# Fitting an antibody Fv to a cyanobacterial helix-turn-helix protein

A small helical protein poses a problem of mixed chemistry. Its exposed nonpolar side chains lie among charges and amides, so an antibody must cover the former without leaving the latter short of partners. The target here was a helix-turn-helix protein from Cyanobacteriota, possibly a single domain of it.

Target sequence: MGKAGQALKKVLETYEISQNQLAVIMQTARSNVHRWINETRDPTAEAVLEIRDGLERINPNAAKDFIKLYLGDSVEEY

Starting Fv: VH: QVQLKESGPGLVAPSQSLSITCTVSGFSLTSIYVHWVRQPPGKGLEWLGMMNKFGDEFYNSALKSRLSISKDNSKSQVFLKMNSLQTDDTAMYYCASTSVENPYYIAYWGQGTSVTVSS VL: DIVMTQSPSSLAMSVGQKVTMNCKSSQSLSFKNVKKNFLAWYQQKPGQSPKLLIYFASTRESGVPDRFIGSGSGTDFTLTISSVEAEDLADYFCQQAYEPPQTFGGGTKVEIK

The predicted pose of the binder on its target:
Amino acid sequence: MGKAGQALKKVLETYEISQNQLAVIMQTARSNVHRWINETRDPTAEAVLEIRDGLERINPNAAKDFIKLYLGDSVEEY
Amino acid sequence: QVQLKESGPGLVAPSQSLSITCTVSGFSLTSIYVHWVRQPPGKGLEWLGMMNKFGDEFYNSALKSRLSISKDNSKSQVFLKMNSLQTDDTAMYYCASTSVENPYYIAYWGQGTSVTVSS
Amino acid sequence: DIVMTQSPSSLAMSVGQKVTMNCKSSQSLSFKNVKKNFLAWYQQKPGQSPKLLIYFASTRESGVPDRFIGSGSGTDFTLTISSVEAEDLADYFCQQAYEPPQTFGGGTKVEIK
Repeated sequence: MGKAGQALKKVLETYEISQNQLAVIMQTARSNVHRWINETRDPTAEAVLEIRDGLERINPNAAKDFIKLYLGDSVEEY
Repeated sequence: QVQLKESGPGLVAPSQSLSITCTVSGFSLTSIYVHWVRQPPGKGLEWLGMMNKFGDEFYNSALKSRLSISKDNSKSQVFLKMNSLQTDDTAMYYCASTSVENPYYIAYWGQGTSVTVSS
Repeated sequence: DIVMTQSPSSLAMSVGQKVTMNCKSSQSLSFKNVKKNFLAWYQQKPGQSPKLLIYFASTRESGVPDRFIGSGSGTDFTLTISSVEAEDLADYFCQQAYEPPQTFGGGTKVEIK
């Protein structure tokens, strides 16, 4: 499971967004969403942007958290 | 601005196949979703299928066995093929697309190409 | 498949009158956690291709006059022309964008007396 897939999985769980709902909102095959979450291969950079946009149409905070989890820096100390 | 133009055969004999080409300009096929819609004379709109920007294909449930959609990104062309045509397949056939900013709804329509199925 | 039912099938109105047409879906066009209804309205003038008027049930497409008003939610949707003009002579179609197959309603023909 790649870093973007891990971020997406966490966001879907946190915001109670189903894989089917995201697939419908993105107008993509359900198997694509399942693959992004469950396979070792991450989505392409274009797919990451489309995932962000799809999440934003559902809940803007989910889109923000997805990007933070995928691209945000880890702060090991304050 | 997206522009779409359909090119088809006009007249097709029953039981033959239909091939229609949609030429898209203004945007890359990787930025838009392309839909196919038909309209029999004097009747309403019937959604046939779409191809999303990722290349996933979706079809009208009743027509799925007779339809295929494909594209050639380098030529900016989307293709509709329909097999086993009958007289009730006579219609205006449209290709149409979403905008980049409104991906769910058909924002741009081609002028349509008339297809008549008769002996 | 989601069935879309439009009514009336046709109507005729004088310029300046209010036109109301309805669209009903066989299932809800929204998710519980998304406050958007995945419904569009299209206008098709005689001899022309369809044109997008309304998306998300109530949002006007750019360039669409304010007299076109989309409303409704869930399974029941309405397109209203608040004061109809001669140029509004057209067929009007609803379409669900909730899930493929993205079915159209049967249409409402609007004529101007």

Numbering ran sequentially along each chain, with no antibody scheme. Binder residues are marked heavy or light, and all others belong to the target. Every structure and every effect on binding was computed, and none was tested by experiment. Each candidate was built from, and compared with, the best design so far, called the incumbent.

## Loops of the light and heavy chains

The first candidate combined light F31→V in CDR-L1 with light Y98→E in CDR-L3. The starting Fv had no reliable placement on the target, so neither aromatic residue had known partners. The variant's predicted grip was looser than before. It too lacked a dependable pose, leaving the decline unexplained, and it was set aside.

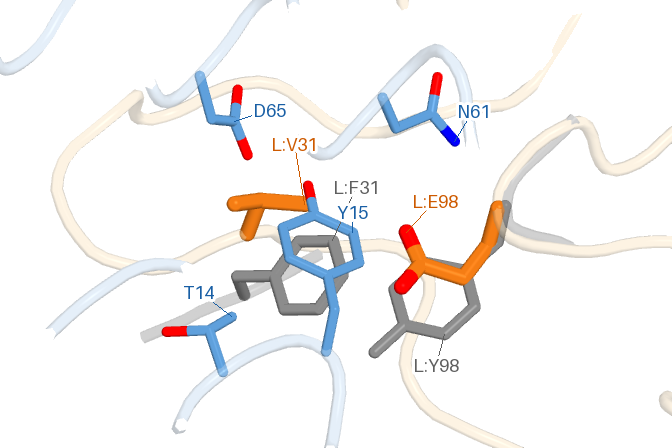
Light F31→V and Y98→E near target T14, Y15, N61 and D65, with the old binder laid onto the new pose; old side chains are gray, new ones orange and target residues blue. The close-ups each come from a single predicted structure, whose polar contacts are dashed; only those that persist from model to model count as bonds in the text.

Two changes were then made together, heavy F54→R in CDR-H2 and light F31→Y, again at positions with no assignable contacts. The computed outcome for binding was a decline. The complex remained too uncertain to implicate either change, and neither was kept.

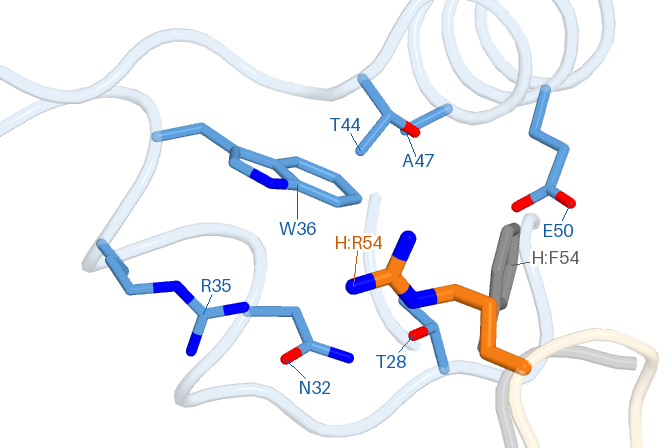
Heavy F54→R with target T28, N32, R35, W36, T44, A47 and E50.

Heavy I106→M replaced a branched CDR-H3 side chain, whose partners were likewise unknown, with a flexible one. Modelled with the target, this variant was seemingly a stronger binder, and it became the incumbent. The complex now had a definable interface, yet heavy M106 made no consistent contact in it. Any benefit was presumably indirect, perhaps through the shape of the loop.

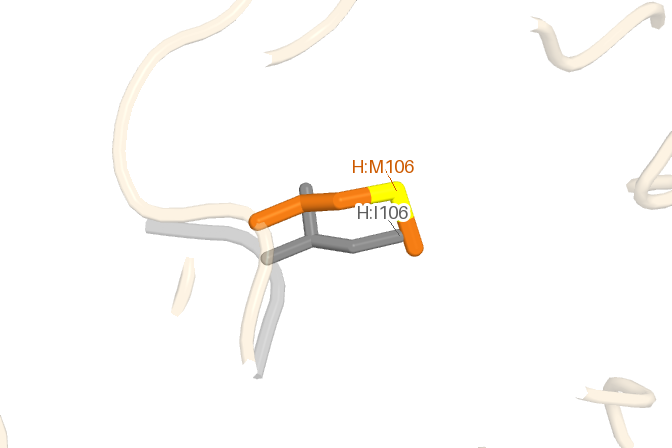
Heavy I106→M, with no target residue near enough to be drawn.

## The heavy-chain face

The next candidate paired heavy M50→N with heavy Y104→R. The methionine had rested against Q27, while the tyrosine had hydrogen-bonded to the I25 backbone and lain against I25, Q27 and R57. With these changes, predicted binding fell steeply and the pose became unreliable. Lost nonpolar surface or a positive charge beside R57 could each have been responsible. The incumbent stood.

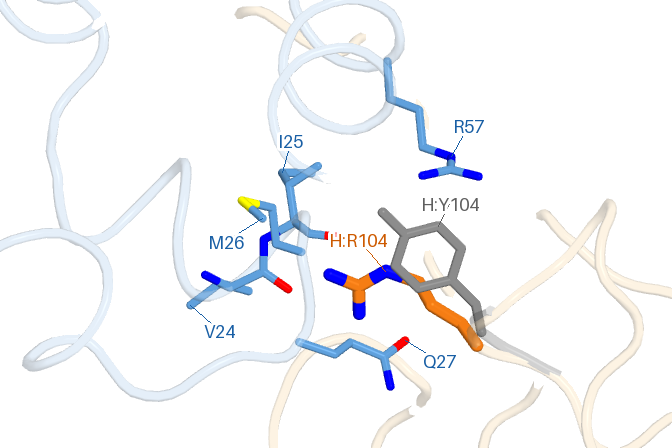
Heavy Y104→R laid onto the earlier pose, beside target V24, I25, M26, Q27 and R57.

Heavy F58→D was tried with light Q102→D. The phenylalanine had covered Q27 and T28, and the glutamine had only grazed Q27. The modelled grip was far looser, with no trustworthy placement, and the pair was rejected. Carboxylates are costly to remove from water, and this uncharged patch probably offered them little in return.

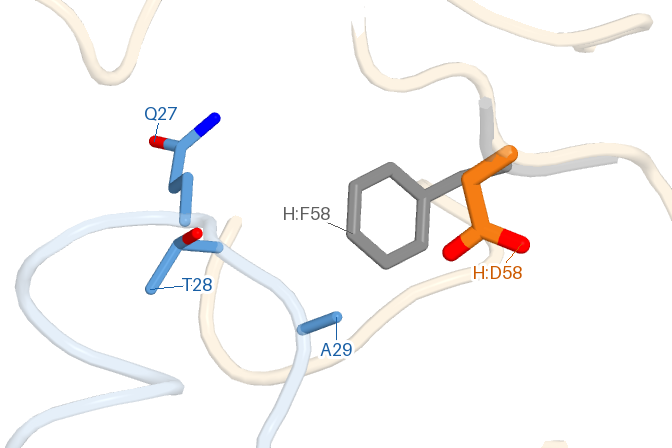
Heavy F58→D laid onto the earlier pose, beside target Q27, T28 and A29.

Another candidate carried heavy F58→N and heavy Y104→I, exchanging the ring over Q27 and T28 and the ring against I25, Q27 and R57. The predicted outcome was a large decline, again without a settled pose, and it was discarded. Neither replacement was charged, which suggested that aromatic surface mattered at one or both positions.

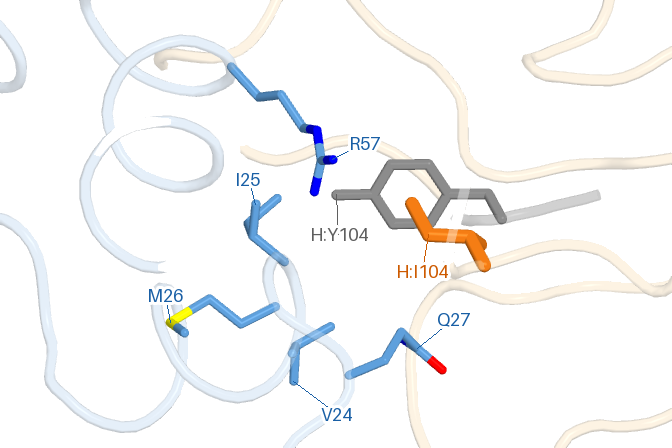
Heavy Y104→I with target V24, I25, M26, Q27 and R57.

Heavy K53→Q neutralized a CDR-H2 lysine that had lain along E50 and formed a salt bridge with it. In the model this variant was seemingly a weaker binder, and it could not be placed reliably. The ion pair had probably helped to orient the loop, and the lysine was retained.

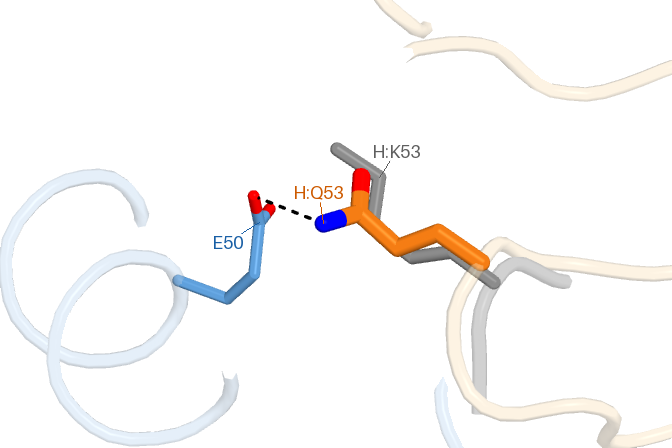
Heavy K53→Q beside target E50.

## CDR-L1 and CDR-H2

Heavy E101→Y was combined with light V34→I. The glutamate had made no lasting contact, whereas the valine had touched I58. With both changes, computed binding stayed about level. The tyrosine found no regular partner either, and the isoleucine reached I25 as well as I58. That extra nonpolar contact brought no evident net gain, so the incumbent remained.

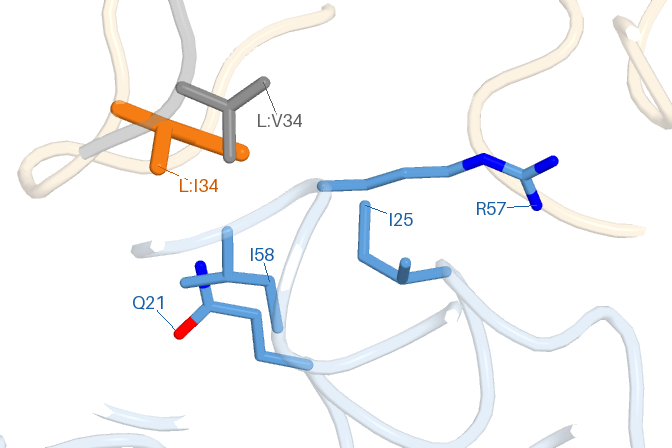
Light V34→I with target Q21, I25, R57 and I58.

Heavy D56→E lengthened an acidic CDR-H2 side chain that had hydrogen-bonded to T28, N32 and the A29 backbone. The variant's predicted grip was tighter, and it became the incumbent. The glutamate gave up N32, kept the bonds to T28 and A29, and settled against both residues. Its added methylene probably let it lie along this target loop while still accepting hydrogen bonds.

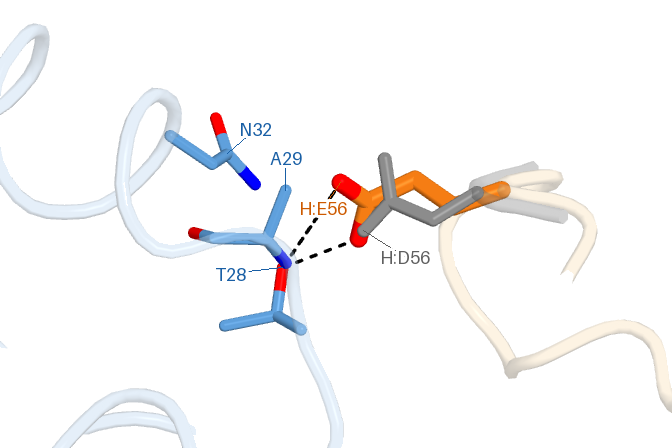
Heavy D56→E with target T28, A29 and N32.

A single change followed, heavy F54→W, enlarging a ring that had nestled among M26, T28, A47 and E50. The modelled outcome was a decline. Tryptophan kept M26, T28 and E50 but lost A47, and a new hydrogen bond from heavy E56 to N32 did not compensate. The indole may have been too broad to sit as deeply, and phenylalanine stayed.

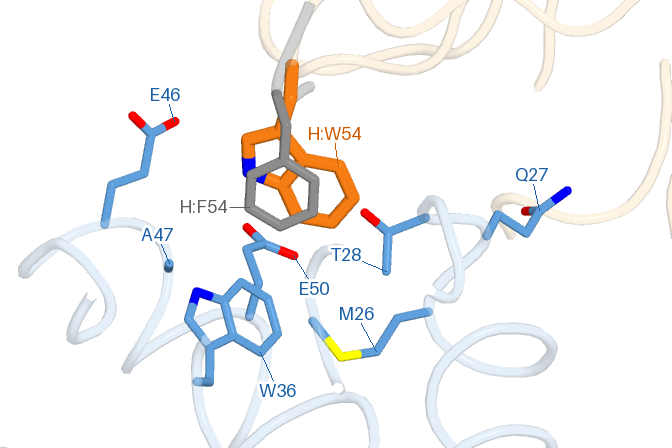
Heavy F54→W among target M26, Q27, T28, W36, E46, A47 and E50.

Light F31→A removed a ring that had spanned Q21, V24 and I25 along a target helix. Modelled in complex, the variant appeared to be a weaker binder and was dropped. Alanine merely brushed I25, although light Y98 gained contact with V24. A methyl group was probably too small to cover this stretch of helix.

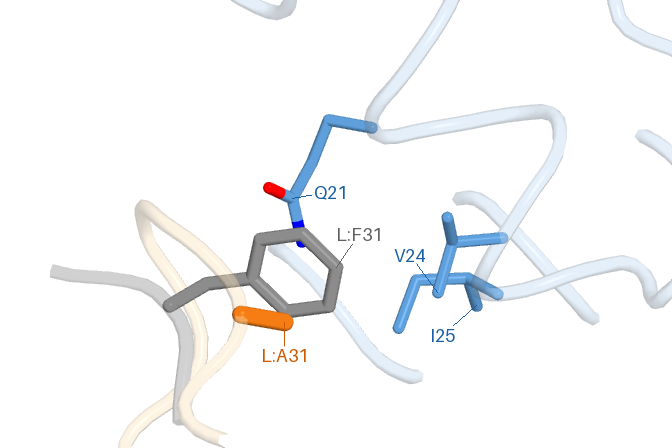
Light F31→A with target Q21, V24 and I25.

Light F31→H was next paired with light V34→I, altering the same ring over Q21, V24 and I25 and the valine beside I58. Predicted binding went up, and both changes were carried forward. Histidine preserved the ring's contacts and added hydrogen bonds to the side chain and backbone of Q21, while isoleucine again reached I25. Light N33 traded its bond to Q21 for one to the E16 backbone and met I58, and light F38 gained V24. Heavy E56 no longer lay against A29, nor heavy Y104 against R57. Since the isoleucine had appeared in a neutral candidate, the polar ring was the likelier cause, though it was never tested alone.

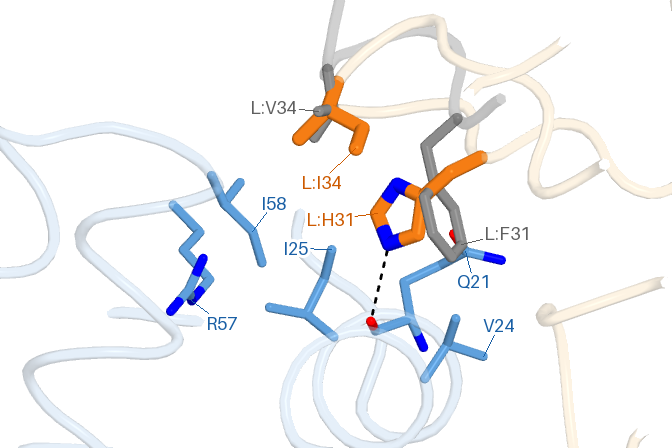
Light F31→H and V34→I with target Q21, V24, I25, R57 and I58.

## CDR-H3 and the loops around it

Heavy K53→D reversed the charge of the CDR-H2 lysine bridged to E50. The computed grip was much looser, no credible pose emerged, and the change was rejected. Together with the milder predicted loss for glutamine, this suggested that removing the attraction was costly and that facing E50 with another acid was costlier still.

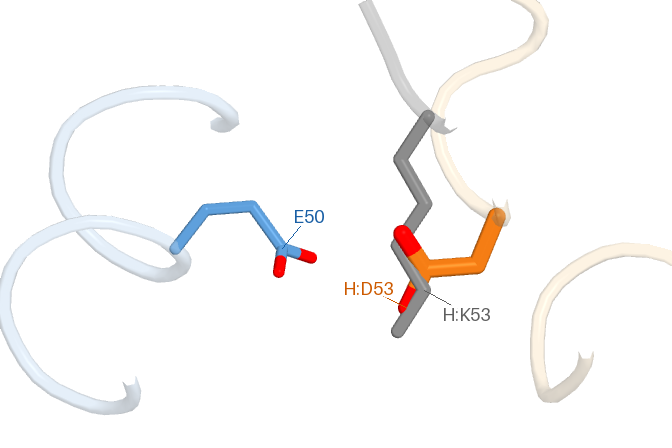
Heavy K53→D laid onto the earlier pose, beside target E50.

The following candidate joined heavy Y104→W to light Q102→R. The tyrosine had bonded to the I25 backbone and leaned on I25 and Q27, and the glutamine had by now formed a hydrogen bond to Q27. The predicted outcome was an improvement, and this design became the incumbent. Tryptophan kept the tyrosine's interactions and restored contact with R57, while arginine maintained the bond to Q27. The heavy V100 backbone also gained a hydrogen bond to R57. A wider ring that could still donate a hydrogen bond plausibly suited the site, but the two changes could not be credited separately.

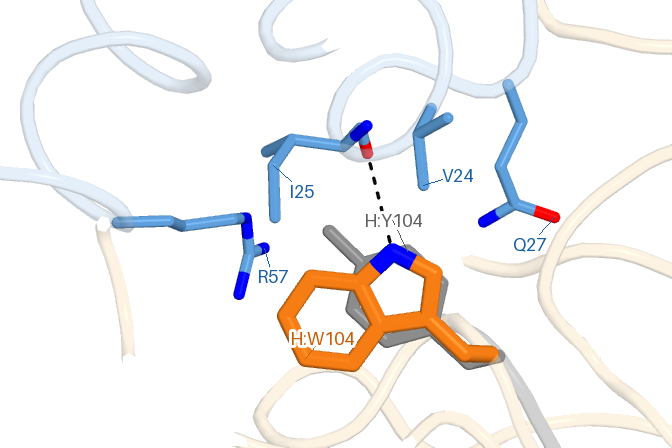
Heavy Y104→W with target V24, I25, Q27 and R57.

Light N33→Q extended a CDR-L1 amide that had bonded to the E16 backbone and touched I17 and I58. As modelled, the variant was seemingly no different as a binder and was not adopted. Glutamine retained E16 and I58 and left I17 for Q21, where it formed a hydrogen bond. Meanwhile light H31 lost its bond to the Q21 side chain, and heavy V100 its bond to R57. The gains and losses apparently cancelled.

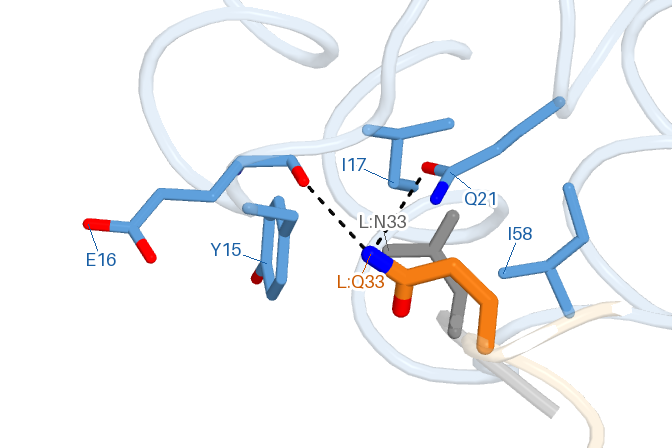
Light N33→Q with target Y15, E16, I17, Q21 and I58.

Heavy P103→G was combined with light F38→L. The proline had rested on R57 and bonded to Q27 through its backbone, and the phenylalanine had covered V24 and I25. Predicted binding dropped sharply, and the incumbent was kept. Glycine held the Q27 bond but lost R57, and leucine scarcely reached V24. The hydrogen bonds from heavy V100 to R57, heavy W104 to I25 and light N33 to E16 also vanished. A more flexible CDR-H3, a smaller light-chain side chain, or both may have unsettled the wider interface.

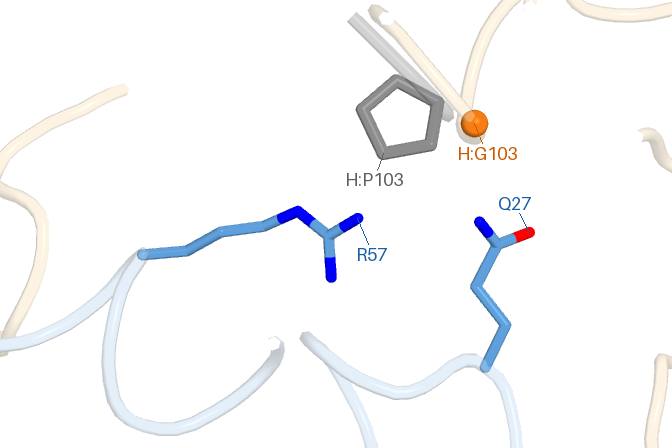
Heavy P103→G with target Q27 and R57.

Heavy P103→T and light F38→T put threonine in place of the same proline, beside Q27 and R57, and the same ring over V24 and I25. The predicted grip was far looser, the pose was no longer dependable, and neither change was kept. Threonine offered neither proline's backbone constraint nor phenylalanine's broad face, so either loss might have accounted for the result.

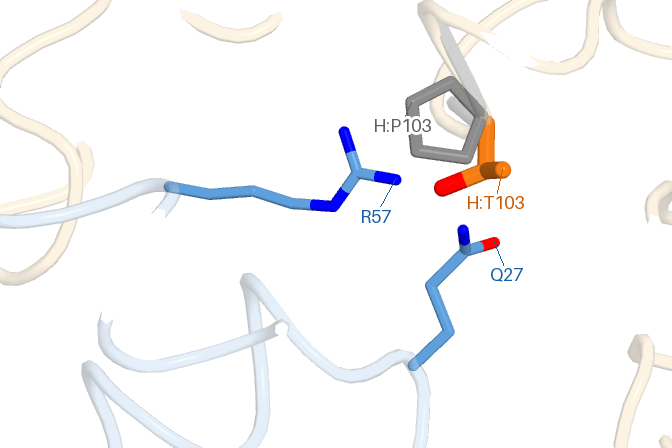
Heavy P103→T laid onto the earlier pose, beside target Q27 and R57.

## The interface as a whole

The best design carried heavy D56→E, Y104→W and I106→M, together with light F31→H, V34→I and Q102→R. It was predicted to bind far better than the starting Fv, with a confidently modelled interface.

Final Fv: VH: QVQLKESGPGLVAPSQSLSITCTVSGFSLTSIYVHWVRQPPGKGLEWLGMMNKFGEEFYNSALKSRLSISKDNSKSQVFLKMNSLQTDDTAMYYCASTSVENPWYMAYWGQGTSVTVSS VL: DIVMTQSPSSLAMSVGQKVTMNCKSSQSLSHKNIKKNFLAWYQQKPGQSPKLLIYFASTRESGVPDRFIGSGSGTDFTLTISSVEAEDLADYFCQQAYEPPRTFGGGTKVEIK

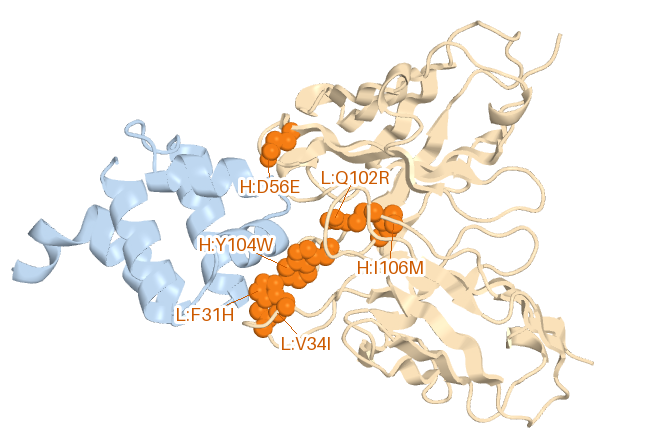
The final complex, with the target pale blue, the binder pale orange and side chains that differ from the start shown as orange spheres.

The predictions favored rings over the helix bearing Q21, V24 and I25: histidine at light 31 to add hydrogen bonds to Q21, phenylalanine at light 38, and tryptophan at heavy 104 to bond to the I25 backbone and reach R57. The adjoining Q27 and T28 were enclosed by heavy Y33, F58 and P103, with hydrogen bonds to Q27 from heavy N52, the heavy P103 backbone and light R102. CDR-H2 did best with phenylalanine at heavy 54, glutamate at heavy 56 for T28 and A29, and lysine at heavy 53 facing E50, although the final model showed that pair in contact without a salt bridge. Light 33 tolerated either amide, and light 34 either valine or isoleucine.

The models argued most directly against an acid or a neutral amide at heavy 53, tryptophan at heavy 54 and alanine at light 31. On the less specific evidence of paired changes, they also disfavored giving up the rings at heavy 58, heavy 104 and light 38, or the proline at heavy 103.